The starting design is an 89-residue helical minibinder that lays its long first helix across its target, a beta-lactamase-inhibitor-like PepSY-like domain-containing protein from a Bacteroidales bacterium. All structures and binding effects described here are computed, not measured.

Target sequence: MKKLFSIILLAVCLLVGSQTSDARQLSRQDIPEFVKAFNQQLPQSVGNGMKLQKVELANGGSVFQCVFSLDPSVLGTTSGELISEFSKLSREDRKELFGAEINELRALVPIPVKILISFPDGKSFVVKTDDL

Starting design: SKREIFRALFKIGEKYFRPQVSLARIKVEVFLIVKEYEALKASGHYTREQLEDLKRRLRRLKAELEGMPDFEGIKKFAKEIQELIDAIQ

Here is the predicted structure of the unmutated complex.
């Protein structure tokens, strides 16, 4: 009885989960383990001048932070100019540039997700994501 | 020069940032699938259909990686996903 009920309940949860993204979130308890495992494979480049440097729990463990690095010289510009232009982006611009991908990631993580872009000169910029 | 910086931002978004965020998402999804597999094995109460569902999800993620810009690190990760698929039983 209990074993059969548990199997039926699990199957129902899997069916519901396959129809909704909420059923497949990281548990809060699993986040530190994920961060440790993920960072073992980092940094990882996907293109010239940009790398995923690390993932971390920031702000006392309340924020899931993805840290990217970007070398602005590859794009013929400076960190200061990029920060200036990033800070001017409207919500619609940010949504077009990376909104779908950020929202797919946020759907899997039960705490706020923060995106940080770092530069070789030590400057950094937080990509505003909370309104996407 | 403002035009050039604007174009650089859109090139960054399309060519570099989007694939990197998708890669982070795929790594989270693989981790979740492994945790689900471990939970099923530990329970002792799982079906062939449940295991095939996990493998199907991993195959989809592998296909997404193979469609991304060609980076050597992504090829290694795609191979690791295949090893997970082969190990699920």

The first helix supplies nearly all of the binder's interface, meeting hydrophobic patches edged with polar and acidic target residues. Each candidate carries substitutions in the parent, meaning the best design so far.

Is the Ala24→Ser, Phe31→Tyr candidate predicted to bind less well than the parent? Yes, far less well. In the parent's first helix, Ala24 grazes target Phe38, Leu52 and Leu105, while Phe31 rests against target Leu26, Asp30 and Phe34. The candidate cannot be placed reliably. Each substitution adds a hydroxyl to largely oily surroundings, which may be costly, but their effects cannot be separated.

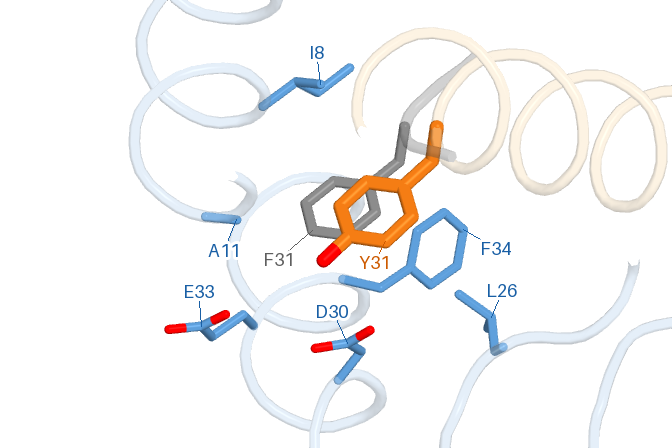
Phe31→Tyr near target Leu26, Asp30 and Phe34, with the old side chain gray, the new one orange and target residues blue. In every panel, a dashed line is a polar contact in that particular model; some don't hold up in repeat predictions, and the text doesn't count them.

Can the Phe17→His, Leu32→Met candidate out-bind the parent? No, it is predicted to fall far short. Binder Phe17 nestles among target Met50, Phe68, Phe98 and Ile115, and binder Leu32 lies along the target loop from Arg24 to Leu26. No dependable pose remains. Polar histidine seems ill suited to that hydrophobic cluster, though the methionine may contribute.

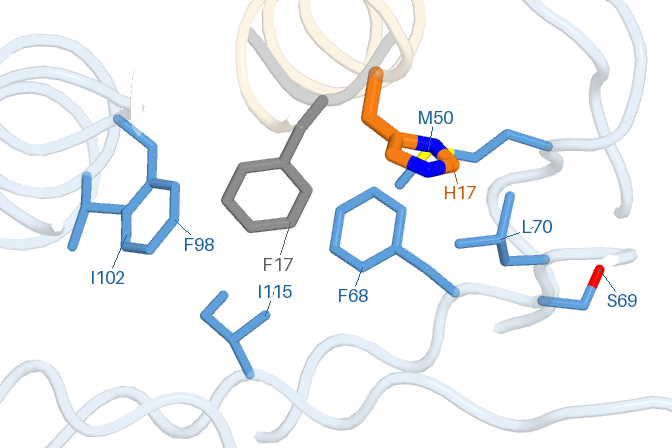
Phe17→His, overlaid on the parent's pose, with target Met50, Phe68, Phe98 and Ile115.

Can I order Val28→Glu without worrying about losing binding? No, predicted binding drops sharply. Binder Val28 sits against target Leu26, Phe34 and Leu108, and with glutamate the binding arrangement becomes uncertain. The likely cause is burying a charge among side chains that cannot replace the water it loses.

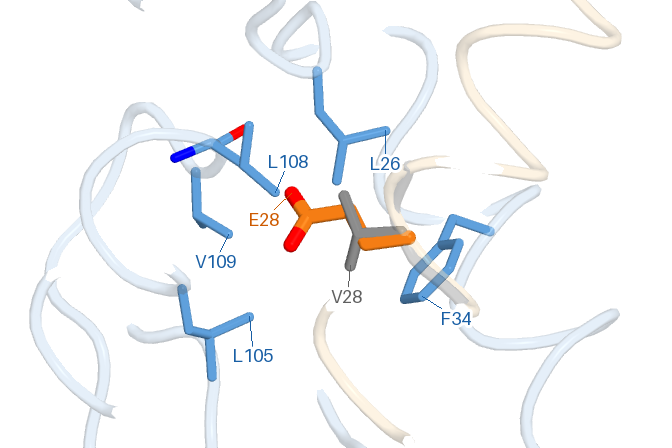
Val28→Glu, overlaid on the parent's pose, with target Leu26, Phe34 and Leu108.

Is the Phe31→Ala candidate expected to bind less well than the parent? Yes, less well. The binder's ring meets target Leu26, Asp30 and Phe34, whereas alanine keeps no lasting contact and the binder adopts a different pose. This suggests that the ring helps hold this stretch of helix in place.

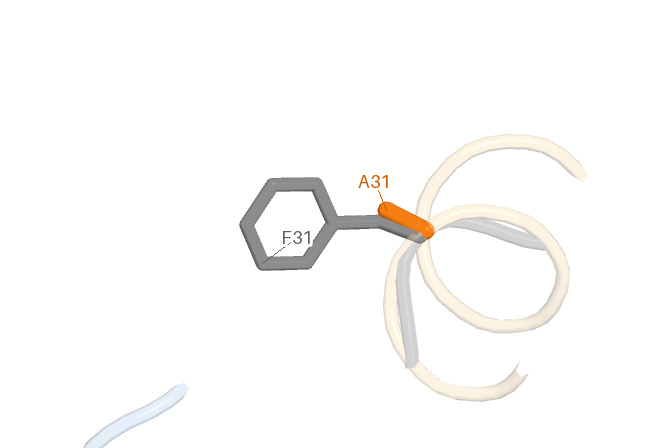
Phe31→Ala, with the parent overlaid on the new pose and no target residue near enough to draw.

Can the Arg18→Gln candidate out-bind the parent? No, it falls short in the prediction. Binder Arg18 hydrogen-bonds to the backbone of target Glu96 and Leu97 and leans on Leu97 and Glu101. Glutamine keeps the Leu97 bond and the Glu101 contact but loses the rest. Arginine's reach and positive charge probably suit this acidic edge better.

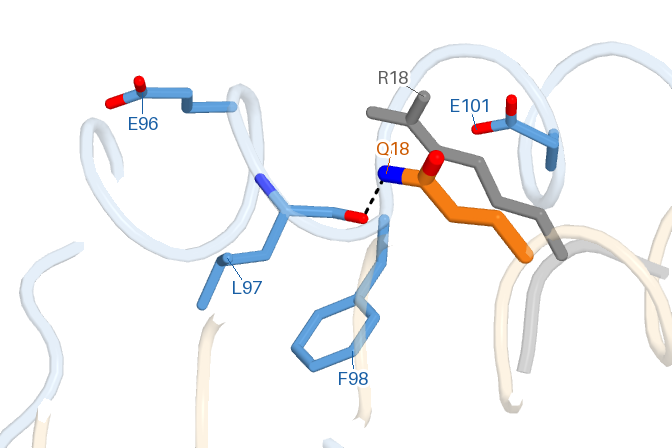
Arg18→Gln beside target Glu96, Leu97, Phe98 and Glu101.

Can I order Tyr16→Asp with Glu29→Met and expect to keep binding? No, predicted binding falls steeply. Binder Tyr16 covers target Gly47, Asn48 and Met50, and binder Glu29 touches target Leu108. The candidate has no trustworthy placement. A short, charged aspartate would replace little of the ring's surface, but neither substitution is tested alone.

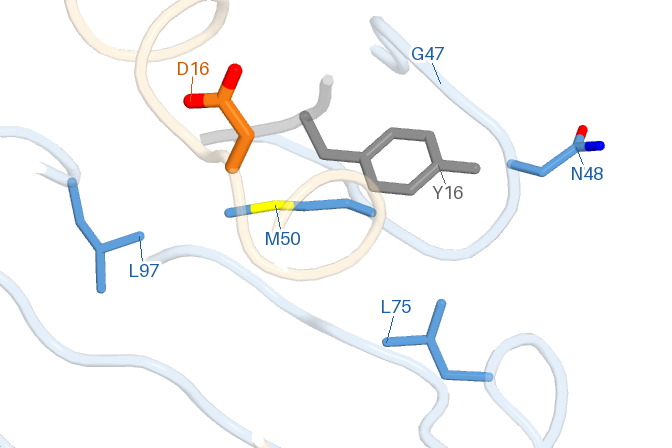
Tyr16→Asp, overlaid on the parent's pose, with target Gly47, Asn48 and Met50.

Does the Leu32→Phe, Glu36→Ile candidate bind less well than the parent? Yes, much less well by prediction. Binder Leu32 fits against target Arg24, Gln25 and Leu26, while binder Glu36 has no regular partner on the target. The candidate's pose is unresolved. A rigid ring might crowd the target loop, or isoleucine might disturb the binder's own surface.

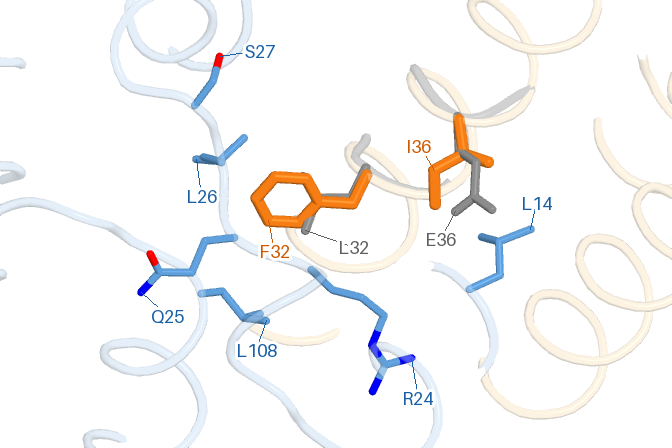
Leu32→Phe and Glu36→Ile, overlaid on the parent's pose, with target Arg24, Gln25 and Leu26.

Can the Phe17→Ala candidate out-bind the parent? No, its modelled binding is weaker. Alanine still touches target Met50 and Phe98 but cannot reach Phe68 or Ile115, and a new contact between binder Gln20 and target Leu52 does not compensate. Together with the histidine candidate, this suggests the pocket prefers a side chain both large and nonpolar.

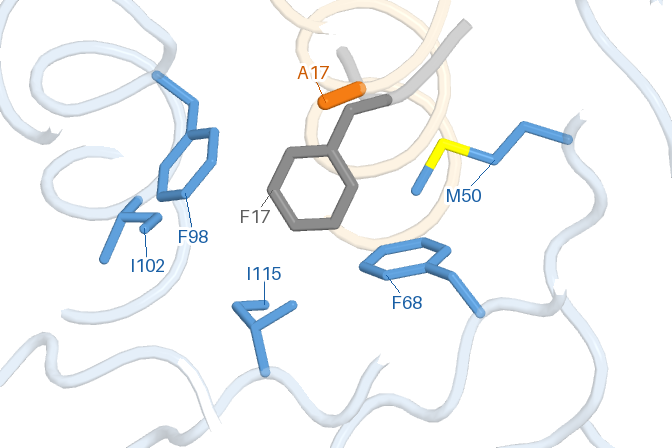
Phe17→Ala among target Met50, Phe68, Phe98 and Ile115.

Can I order Glu80→Gln without risking binding? Yes, predicted binding holds about steady. This residue lies in the binder's third helix and only brushes target Gln41, before and after. Its charge apparently matters little at such a marginal contact. With no clear gain, the parent stays.

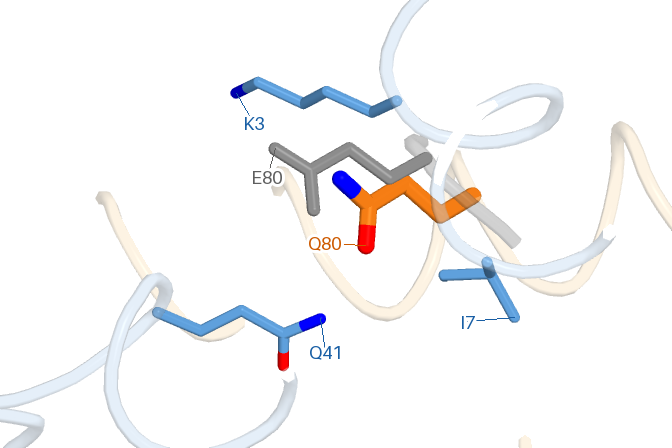
Glu80→Gln near target Lys3, Ile7 and Gln41.

Is the Arg18→Met, Phe31→Ile candidate predicted to bind less well than the parent? Yes, by a wide margin. It yields no reliable pose. Methionine cannot make binder Arg18's hydrogen bonds to the target backbone at Glu96 and Leu97, and isoleucine lacks the broad face that binder Phe31 presents to target Leu26 and Phe34. Both positions have proved sensitive alone, so both may contribute.

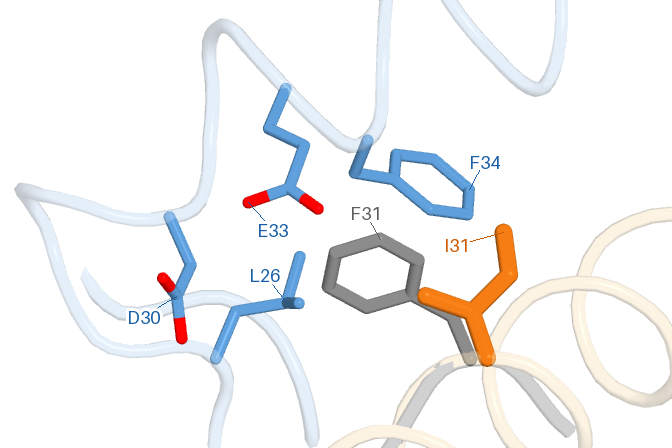
Phe31→Ile, overlaid on the parent's pose, with target Leu26, Asp30 and Phe34.

Can the Lys35→Arg, Arg60→Phe candidate out-bind the parent? No, the two roughly tie in the prediction. Arginine preserves binder Lys35's salt bridge to target Asp30, so either positive side chain seems to serve. Position 60, in the binder's second helix, stays off the interface. Binder Asp70 gains a hydrogen bond to the backbone of target Gly47, while binder Gln20 loses its bond to that of target Met50. Neither substitution is kept.

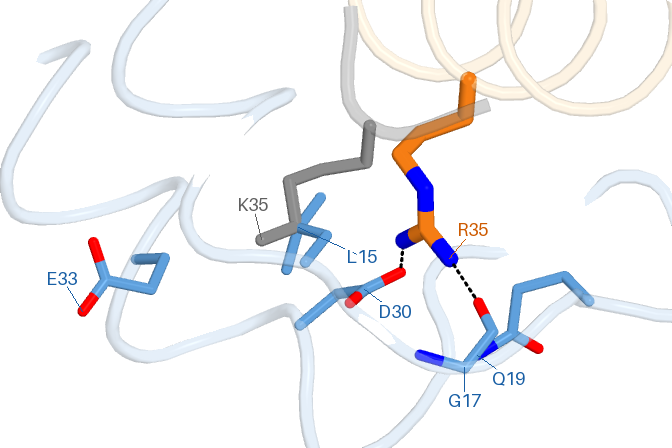
Lys35→Arg near target Asp30 and Glu33.

Can I order Arg25→Tyr without worrying about losing binding? No, a large drop is predicted. Binder Arg25 lies along target Leu105 and Leu108 and forms a salt bridge with Glu104. With tyrosine, the binder finds no convincing position. A stiff, neutral ring probably cannot match arginine's combination of flexible hydrocarbon stem and charged tip.

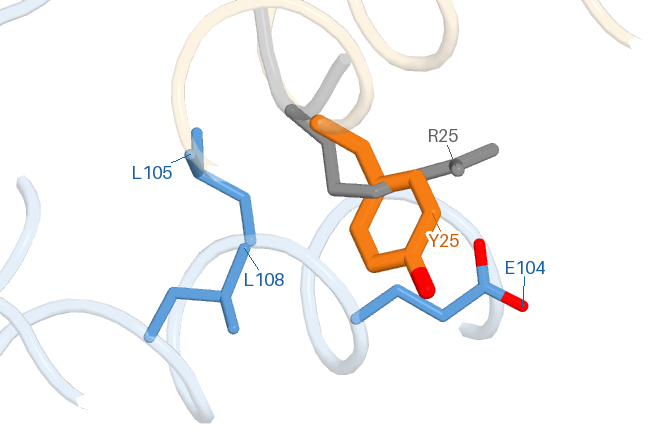
Arg25→Tyr, overlaid on the parent's pose, with target Glu104, Leu105 and Leu108.

Is the Gly13→Glu, Pro69→Phe candidate expected to bind less well than the parent? Yes, far less well. Gly13, in the binder's first helix, skims target Leu97, and Pro69, in a binder loop, skims target Val46. The candidate's placement is doubtful, and such light contacts do not explain the loss. Glutamate may lack room, or removing proline may alter the loop.

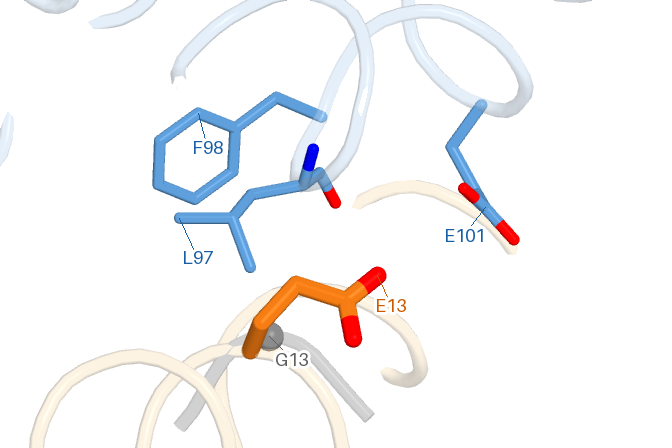
Gly13→Glu near target Leu97, Phe98 and Glu101.

Can the Lys27→Phe candidate out-bind the parent? Yes, it is predicted to. Lys27, in the binder's first helix, touches target Phe38 and hydrogen-bonds to Gln41. Phenylalanine gives up that bond but rests against target Phe34, Phe38 and Gln41. Covering this aromatic patch with a ring appears to be worth more than the polar interaction. This candidate becomes the parent.

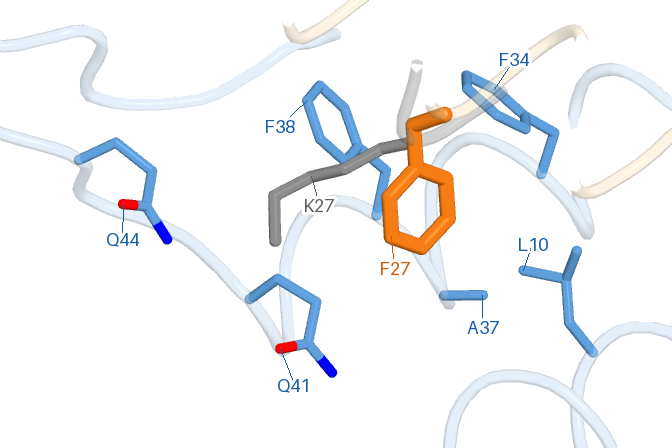
Lys27→Phe with target Phe34, Ala37, Phe38 and Gln41.

Can I order Glu80→Gln on this new parent without losing binding? Yes, predicted binding stays about level. Here the binder's glutamate grazes target Lys3 and Leu4, whereas glutamine hydrogen-bonds to target Gln41. A hydrogen bond at the rim may be worth little, since water offers similar partners. The substitution is not carried forward.

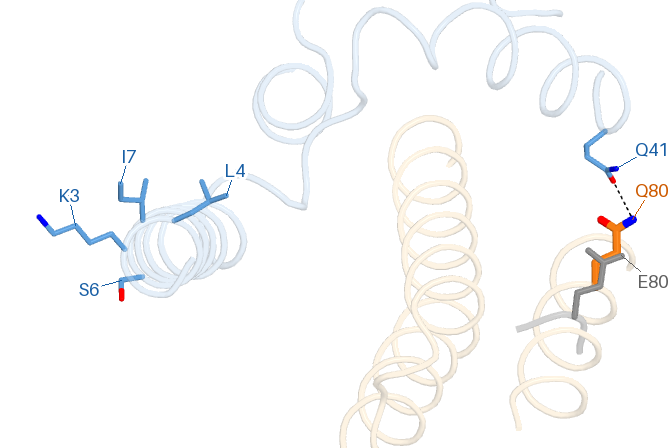
Glu80→Gln near target Lys3, Leu4 and Gln41.

Does the Gln20→Asn, Phe31→Leu candidate bind less well than the parent? Yes, the modelled loss is large. In this parent, binder Gln20 touches target Val46, Lys51, Leu52 and Phe68 and hydrogen-bonds to the Leu52 backbone. The shorter asparagine loses that bond and the Lys51 contact. Binder Leu31 keeps target Leu26 and picks up Ala11, but lets go of Asp30 and Phe34. Either reduction in size could be responsible.

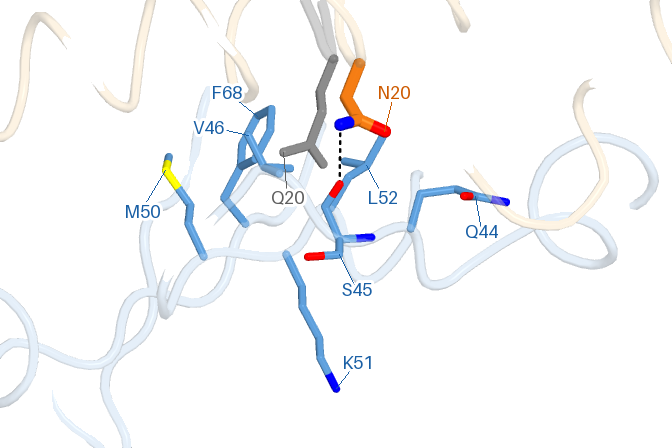
Gln20→Asn with target Val46, Lys51, Leu52 and Phe68.

Can the Glu83→Trp candidate out-bind the parent? No, the prediction is roughly a tie. Glu83, in the binder's third helix, has no persistent target contact, and tryptophan only brushes target Lys2. Meanwhile, a salt bridge seen in this parent between binder Arg18 and target Glu101 disappears. A large ring seems to add little without a surface to cover, and the parent stays.

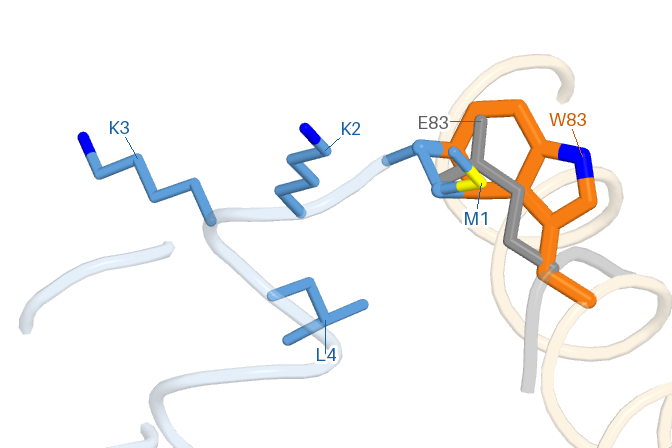
Glu83→Trp near target Met1, Lys2, Lys3 and Leu4.

Can I order Leu9→Met with Leu23→Phe and expect to keep binding? Yes, binding is predicted to improve. Both sit in the binder's first helix. Leu9 touches target Leu82 and Phe86, and methionine adds Glu85 and Leu89. Leu23 touches target Gln44, and phenylalanine adds Phe38 and Gln41. Binder Ala8, Phe27 and Phe31 also gain contacts with target Leu75, Ala37 and Ala11, respectively. Broader hydrophobic coverage is a plausible reason, though the credit cannot be divided. Both substitutions are kept.

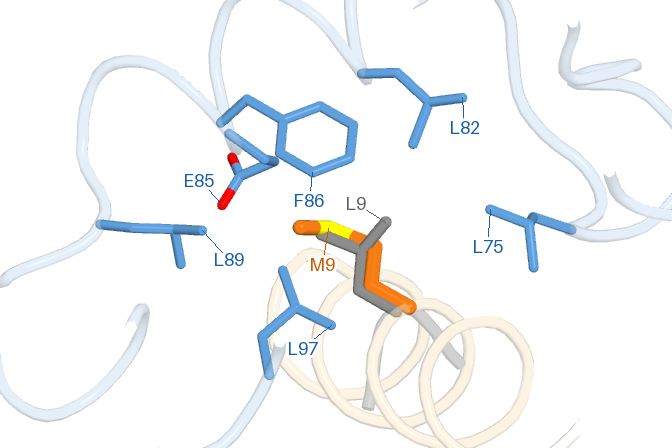
Leu9→Met with target Leu82, Glu85, Phe86 and Leu89.

The best design overall carries Leu9→Met, Leu23→Phe and Lys27→Phe. Its predicted binding is far better than the starting design's, and its interface is modelled with confidence.

Final design: SKREIFRAMFKIGEKYFRPQVSFARIFVEVFLIVKEYEALKASGHYTREQLEDLKRRLRRLKAELEGMPDFEGIKKFAKEIQELIDAIQ

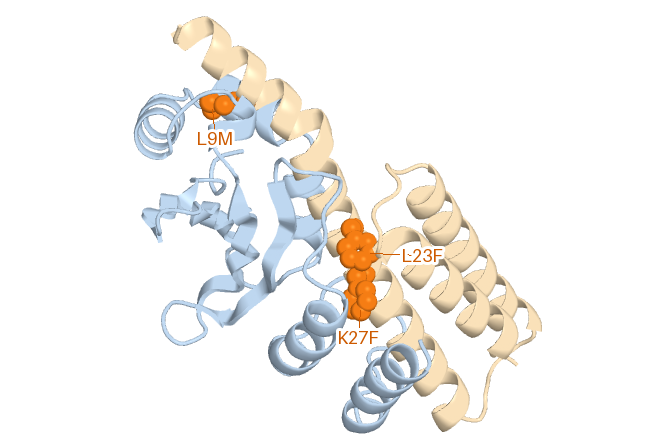
The final complex, with the target pale blue, the binder pale orange and the side chains that differ from the start as orange spheres.

For this target, the predictions favor a long helix with a well-fitted hydrophobic face. On the binder, that means phenylalanine at 17 for the target's Met50, Phe68 and Phe98 pocket, nonpolar valine at 28, and phenylalanines at 27 and 31 around target Phe34. Met9 and Phe23, favored as a pair, extend that face. Along its edges, the predictions favor binder Arg18 near target Glu101, Arg25 against target Glu104, and lysine or arginine at 35 opposite target Asp30. Binder Gln20, which reaches the target backbone, is worth keeping, as are Gly13, Tyr16, Ala24 and Leu32, though these are changed only in pairs.

The predictions argue against shrinking the rings at binder positions 17 and 31, putting charge at 28, or replacing the arginines at 18 and 25 with the neutral residues tried. Changes at peripheral binder positions such as 80 and 83 bring little predicted benefit.